# A nanobody against a winged helix regulator

A tryptophan sits in a loop of the target, a bacterial winged helix family transcriptional regulator, offering its broad ring to a binder. The site around it mixes aromatic and charged side chains. Read every binding effect here as a prediction, since structures and outcomes alike are computed, not measured.

Target sequence: MKKIGIVIREIFPGLEIHLKEQTVYKDGIQIPFSHYEFFTLYYVAKHPGWVFTKKQIYEAVWKQPAENCEAVVTNTISHIRKKLDQENPKDGYIKTVVNSGYKFEA

Starting nanobody: EVQLVESGGGLVQAGGSLRLSCAASGSISNVHLAGWYRQAPGKQRVVVASILSTGTASYSNSVKGRFTISRDNAKNTVYLQMNSLKPEDTAVYYCWLVFESYTEYWGQGTQVTVSS

Predicted starting complex, target first:
């Protein structure tokens, strides 16, 4: 049986995340993302509904042990939210779970 | 460029165990994130387990405590040990690898059927 590697795009209501092109579309419009913003969004979106701590996100995206990482992750999430959520409060994709971290809900 | 072959699926009675393997055609030493997704009939493909290059594993609530993801870089293989299987675990299981270059690869899937 032939083995095929497939590149898969994440598609949610109003949001498309294209890994190969490293691009994000909100309501059909491409929104510029920095490297860490893109991969933070990608990581949480690949695990819908899972709660990740700031340290887990840092390790996954920055690819190194998490030390003194809280401000960096918080700032990155804030930038993502401003790009995707702040002007449409009913469509928040990244939720804060108090005292636990963040989760992606589309 | 990289091909993934899943194996180890099949038919098993509830309470039984299966071990899925995902053999890669090349080195997985540069795999940043590996995982297993499943898709049940009529449902969306969902992640059940993932493992970072650091060895940190994460699981969905539905499989936590029953499934274990692991990787063996020497054999270029990612595993999913599935214990205490339930009929609700019936699905096509896909392995998924993301390299440090953020190139993503998927297998073709292997069927797991859990009978009551």
């Amino acid at each position: 049986m032939k083995k095929i590697g497939i590149v898969i795009r994440e598609i949610f209501p109003g949001l498309e995340i294209h890994l190969k092109e490293q691009t994000v579309y909100k309501d059909g419009i491409q929104i510029p993302f920095s490297h860490y913003e893109f991969f933070t969004l990608y990581y949480v979106a690949k695990h819908p509904g899972w709660v990740f701590t700031k340290k887990q996100i840092y390790e996954a995206v920055w690819k190194q042990p998490a030390e003194n990482c809280e401000a960096v992750v918080t700032n990155t999430i804030s930038h993502i939210r401003k790009k995707l959520d702040q002007e449409n409060p009913k469509d928040g994709y990244i939720k804060t779970v108090v005292n636990s971290g963040y989760k992606f809900e589309a | 460029e990289v091909q993934l072959v899943e194996s180890g699926g099949g038919l098993v009675q509830a309470g039984g165990s299966l071990r899925l393997s995902c053999a890669a055609s090349g080195s997985i030493s540069n795999v940043h994130l590996a995982g297993w997704y499943r898709q049940a009939p009529g449902k969306q493909r969902v992640v059940v387990a993932s493992i970072l290059s650091t060895g940190t594993a994460s699981y969905s609530n539905s499989v936590k405590g029953r499934f274990t993801i692991s990787r063996d870089n020497a054999k270029n293989t990612v595993y999913l040990q599935m214990n205490s299987l339930k009929p609700e675990d019936t699905a096509v299981y896909y392995c998924w690898l993301v390299f440090e270059s953020y190139t993503e690869y998927w297998g073709q899937g292997t069927q797991v059927t859990v009978s009551s």

Numbering runs sequentially along each chain, not by an antibody scheme. The nanobody's framework and CDR2 cover the target's H47 and that tryptophan, W50. CDR1 and CDR2 meet target E59 and A60, while CDR3 reaches target F39, Y42 and K46. Every change is to the binder, and each variant is built on and compared with the incumbent, the best design so far.

## S50→A and T56→G

Against the target, S50→A with T56→G makes for a far worse predicted binder. In CDR2, S50 packs against and hydrogen-bonds to target H47, while T56 only grazes target E59. Alanine lacks the hydroxyl and glycine loosens the loop; either might explain why no reliable pose emerges.

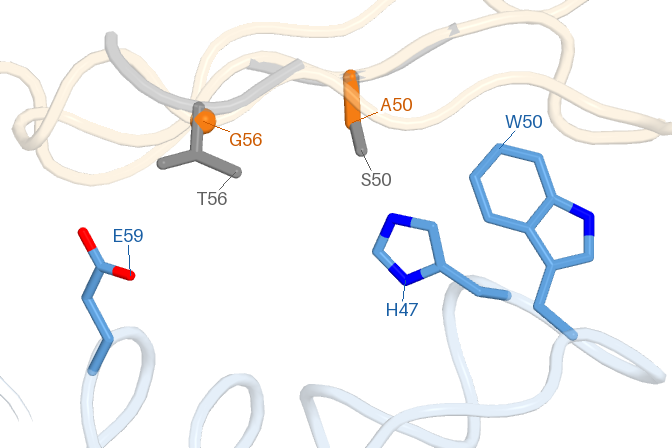
S50→A and T56→G overlaid on the incumbent's pose near target H47, W50 and E59, with old side chains gray, new ones orange and target residues blue. In every panel, a dashed line is a polar contact in that particular model; the description keeps to bonds found in a majority of the models.

## T54→I and T56→E

By the model's reckoning, the T54→I, T56→E variant binds far more weakly than the incumbent. Both CDR2 threonines lie by target E59. The new placement is uncertain, but removing their hydroxyls and bringing an acid toward another acid plausibly suits this spot poorly.

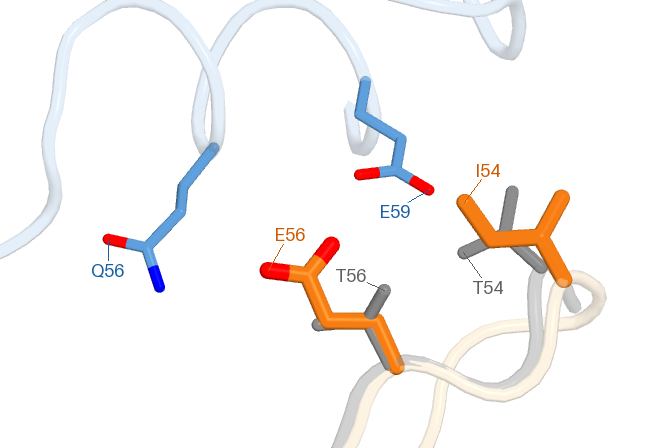
T54→I and T56→E overlaid on the incumbent's pose near target Q56 and E59.

## L33→T, S50→L and Y102→R

Variant L33→T, S50→L, Y102→R shows a large loss in predicted affinity. L33 in CDR1 rests on target Y43, and Y102 in CDR3 on target L19 and F39. The changes make both positions more polar and remove S50's hydroxyl. With no trustworthy pose, their effects cannot be separated.

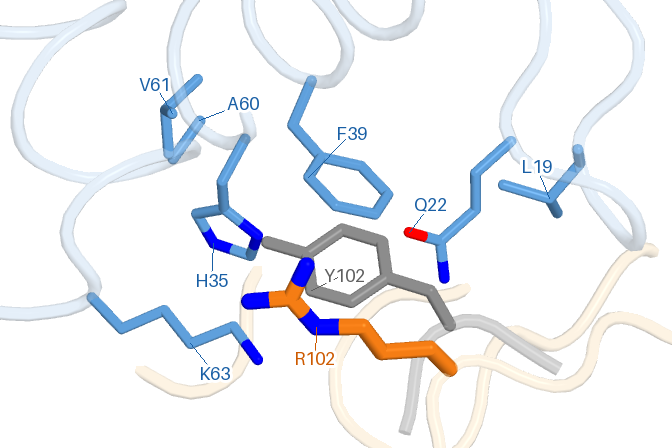
Y102→R overlaid on the incumbent's pose near target L19, F39 and K63.

## E100→D and S101→D

E100→D with S101→D makes for a better predicted binder. In CDR3, E100 only brushes target K63; the shorter D100 forms a salt bridge with it and adds a backbone hydrogen bond. Position 101 has no lasting contact before or after. Binder L52 also gains target Y43, and W96 gains target H47. The charge pair is a plausible cause, though neither change is tested alone. This variant becomes the incumbent.

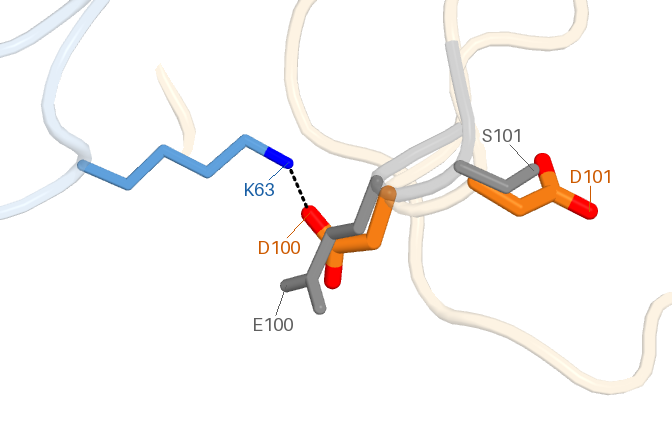
E100→D and S101→D beside target K63.

## Y102→I and T103→N

The Y102→I, T103→N variant is modelled as far weaker than the incumbent. Y102 now lies against target H35, F39 and K63, while T103 has no regular partner. Isoleucine gives up the ring and asparagine adds an amide, but the uncertain pose leaves the cause open.

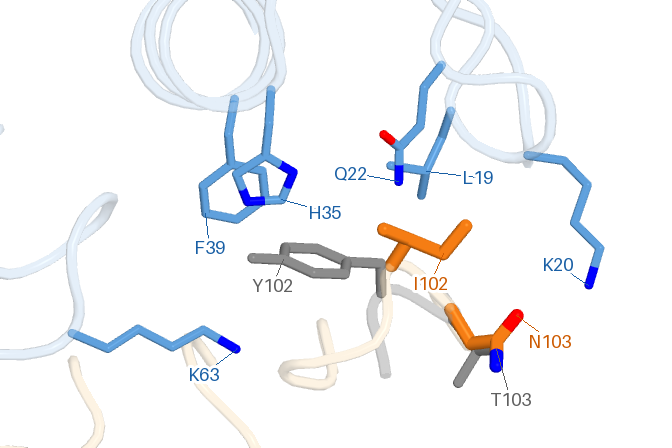
Y102→I and T103→N overlaid on the incumbent's pose near target K20, H35 and F39.

## L52→F, T54→W and E104→K

Variant L52→F, T54→W, E104→K suffers a large drop in computed affinity. L52 fits against target Y43, E59 and A60, and new rings at 52 and 54 may crowd CDR2. In CDR3, E104 hydrogen-bonds to target Y42 and pairs with target K46, which lysine would be expected to repel. No convincing pose remains.

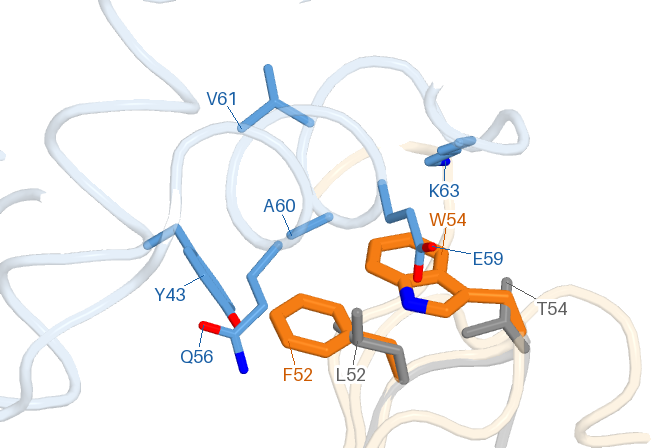
L52→F and T54→W overlaid on the incumbent's pose near target Y43, E59 and A60.

## L52→V, Y102→F and Y105→I

Together, L52→V, Y102→F and Y105→I make for a far worse predicted binder, with no dependable placement. Valine shortens the reach toward target E59 and A60, phenylalanine drops Y102's hydroxyl, and isoleucine replaces a CDR3 ring that skims target I4, G5 and I6. Even mild substitutions can be costly in combination.

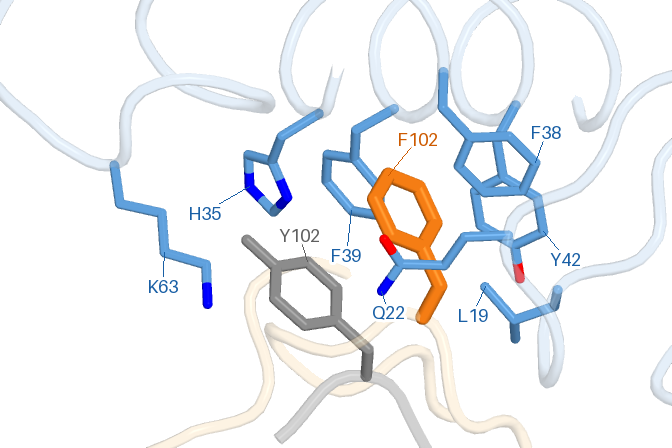
Y102→F overlaid on the incumbent's pose near target H35, F39 and K63.

## H32→N and V98→L

The model rates the H32→N, V98→L variant far below the incumbent and cannot place it firmly. H32 in CDR1 hydrogen-bonds to the backbone of target A60 and packs against A60 and K63; asparagine may not manage both jobs. Leucine adds bulk in CDR3, where V98 just reaches target Y42.

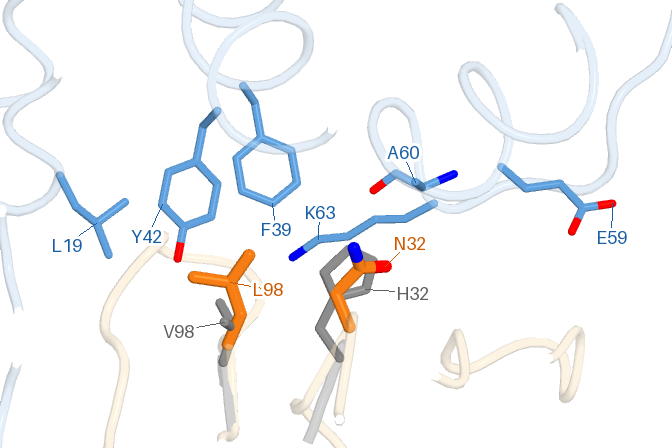
H32→N and V98→L overlaid on the incumbent's pose near target Y42, A60 and K63.

## S58→H and Y105→F

Variant S58→H, Y105→F loses predicted affinity. In CDR2, H58 keeps serine's contact with target W50 and adds target Q56. F105 settles on target I6, which tyrosine only skimmed. These contacts do not explain the loss, a reminder that touching more need not mean binding better.

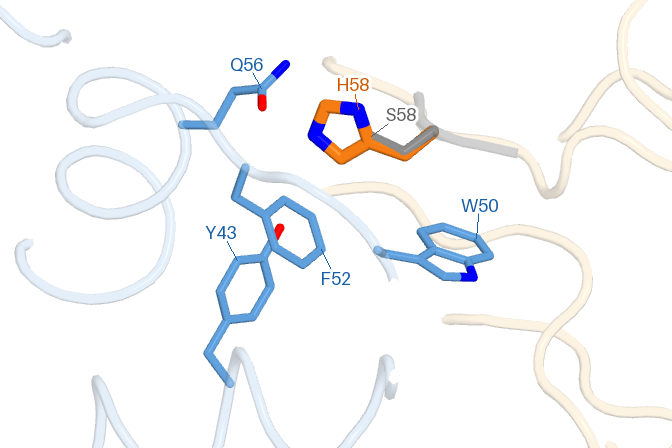
S58→H near target W50, F52 and Q56.

## T54→S, Y102→S and Y105→N

T54→S, Y102→S and Y105→N make for a far worse binder in the model. All three shrink side chains, most notably removing the ring against target H35, F39 and K63. Lost packing is a reasonable guess, though the pose is too uncertain to confirm it.

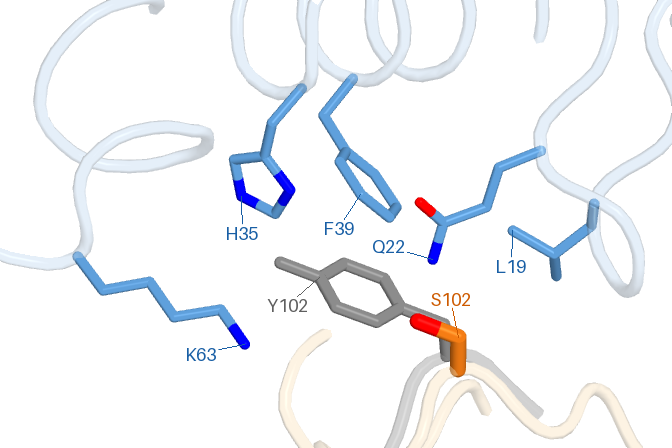
Y102→S near target H35, F39 and K63.

## S58→R and E104→R

The S58→R, E104→R variant is predicted to be weaker than the incumbent. The nanobody docks differently: R58 leaves target W50 to pair with target D85 and pack on Y93, while R104 trades target Y42 and K46 for E16 and Y25. The arginines find acids elsewhere, apparently without repaying what is lost.

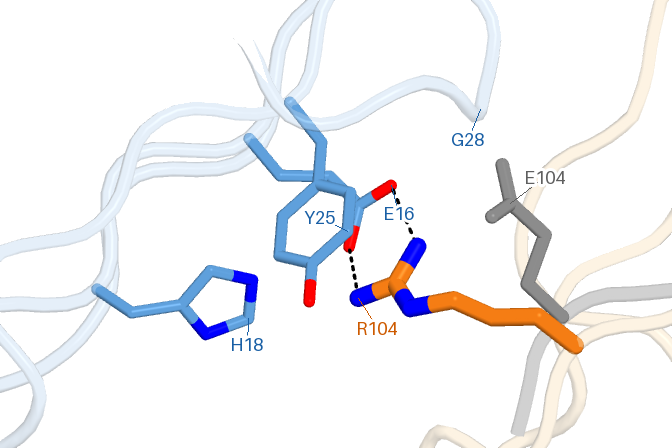
E104→R near target E16 and Y25, with the old binder overlaid on the new pose.

## T54→S, V98→L and D100→Q

Variant T54→S, V98→L, D100→Q brings a loss in computed affinity. The pose shifts, S54 loses its light touch on target E59, and L98 meets target A60. Neutral Q100 keeps the backbone hydrogen bond to target K63 but not the salt bridge. Binder S50's packing on target H47, L52's on Y43 and T56's hydrogen bond to E59 also go. Since V98→L permits a pose here, H32→N looks the likelier problem in their earlier pairing.

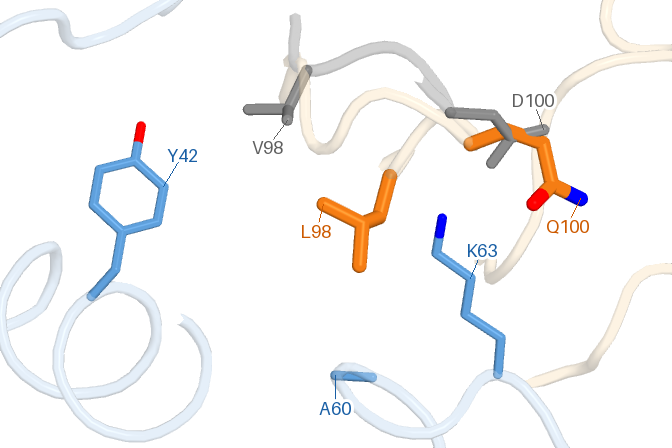
D100→Q and V98→L near target Y42, A60 and K63.

## T54→S and F99→Y

T54→S with F99→Y makes for a worse predicted binder. CDR3 position 99 has no steady partner with either ring. S54 again lets go of target E59, and again L52 loses target Y43 and T56 its bond to E59. The repetition suggests that threonine's methyl group helps seat CDR2, although T54→S is not isolated.

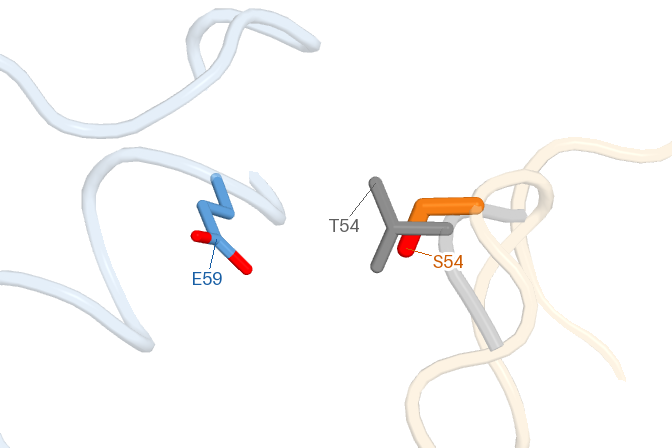
T54→S beside target E59.

## L33→Q, S50→T and Y102→I

By the model's reckoning, the L33→Q, S50→T, Y102→I variant is far weaker, with no credible pose. Glutamine puts an amide where leucine meets target Y43, and position 102 loses its ring. Threonine keeps a hydroxyl for target H47, but its extra methyl may fit badly.

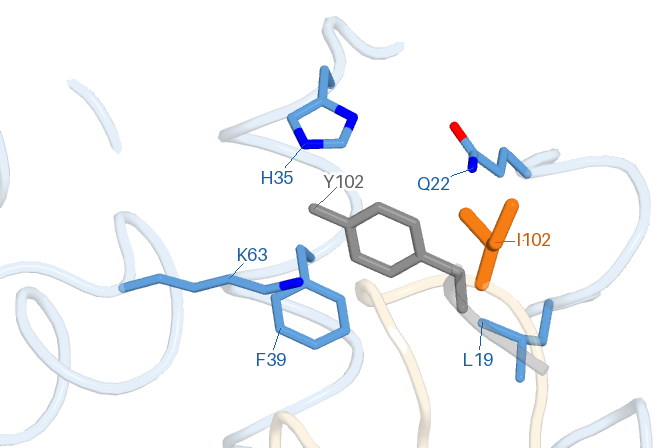
Y102→I overlaid on the incumbent's pose near target H35, F39 and K63.

## S50→N, T54→Y and W96→F

Variant S50→N, T54→Y, W96→F shows a large loss in modelled affinity and no settled placement. W96, at the base of CDR3, packs on target K46 and H47, and phenylalanine offers less surface. The larger residues at 50 and 54 may also crowd target H47 and E59.

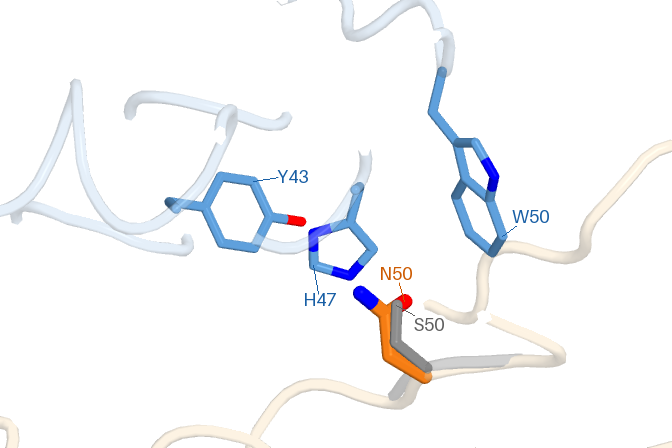
S50→N overlaid on the incumbent's pose near target Y43, H47 and W50.

## S58→A, Y102→I and T103→N

S58→A, Y102→I and T103→N make for a far better predicted binder, which becomes the incumbent. A58 still lies on target W50. I102 moves to target K20 and Q22, N103 hydrogen-bonds to K20, and D101 packs on target F39, formerly Y102's partner. T54 and T56 gain packing on target E59. Meanwhile L52 loses target Y43, W96 loses H47, and D100 loses its salt bridge to K63.

The same CDR3 pair fared far worse without S58→A, so alanine makes the difference in this combination. A small nonpolar group may suit the tryptophan ring, but the contacts do not explain so large a swing, and S58→A is never tested alone.

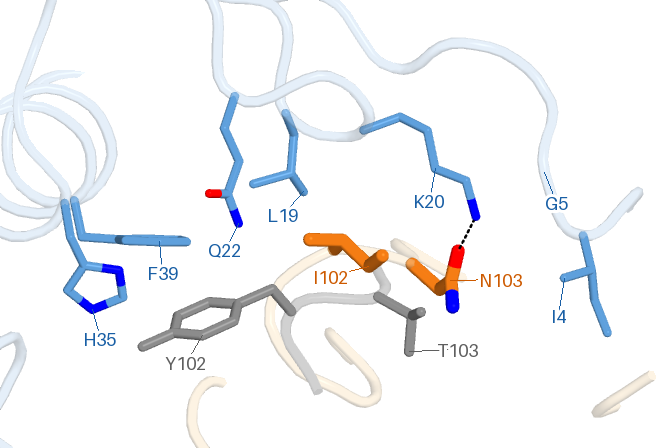
Y102→I and T103→N near target K20, Q22 and F39.

## L52→R, Y59→L and E104→D

The L52→R, Y59→L, E104→D variant is computed to bind far more weakly than the incumbent, with no reliable pose. Arginine replaces compact packing on target E59 and A60, and leucine removes a CDR2 ring that grazes target W50. Aspartate keeps E104's charge but may fall short of target Y42 and K46, and offers less packing for target I8 and L19.

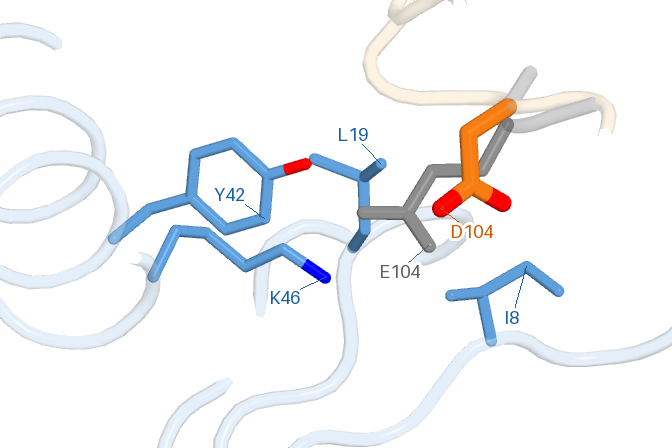
E104→D overlaid on the incumbent's pose near target I8, L19, Y42 and K46.

## The resulting design

The best design carries S58→A, E100→D, S101→D, Y102→I and T103→N. Its predicted binding is far better than the start's, and its interface is modelled confidently, with D101 now supplying the salt bridge to target K63.

Final nanobody: EVQLVESGGGLVQAGGSLRLSCAASGSISNVHLAGWYRQAPGKQRVVVASILSTGTAAYSNSVKGRFTISRDNAKNTVYLQMNSLKPEDTAVYYCWLVFDDINEYWGQGTQVTVSS

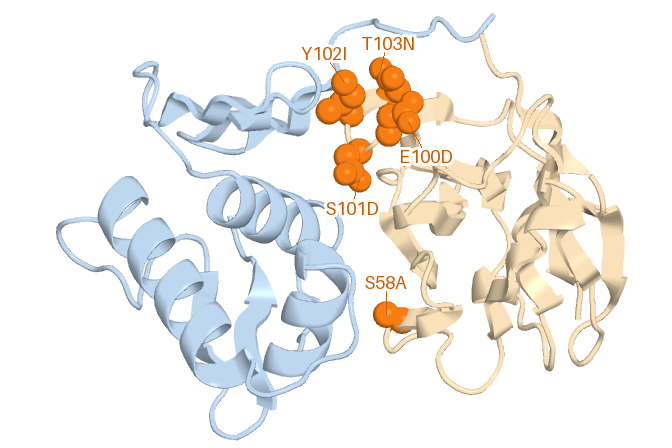
The whole complex, with the target pale blue, the binder pale orange and side chains that differ from the start as orange spheres.

## What this target wants

Around target H47 and W50, the predictions favor small side chains in the binder: serine at 50 for its hydrogen bond and alanine at 58, alongside framework V47 and S60. Target E59 suits threonines at binder 54 and 56, both hydrogen-bonding to it, with L52 packing nearby. Binder H32 and Y37 bond to the backbone of target A60 and K46 respectively, while L33 covers target Y43 and W96 lies against K46.

In CDR3, the predictions favor acids near the target's lysines: aspartates at 100 and 101 by K63, and glutamate at 104 for K46 and Y42, despite nearby target E10. I102 and N103 suit target K20 and Q22, but are favored only in the company of A58.

The models argue against bulky replacements in CDR2, an acid beside target E59, serine at binder 54, polar replacements for L33 and a positive charge at 104. Because the changes come in groups, these preferences are inferences about combinations.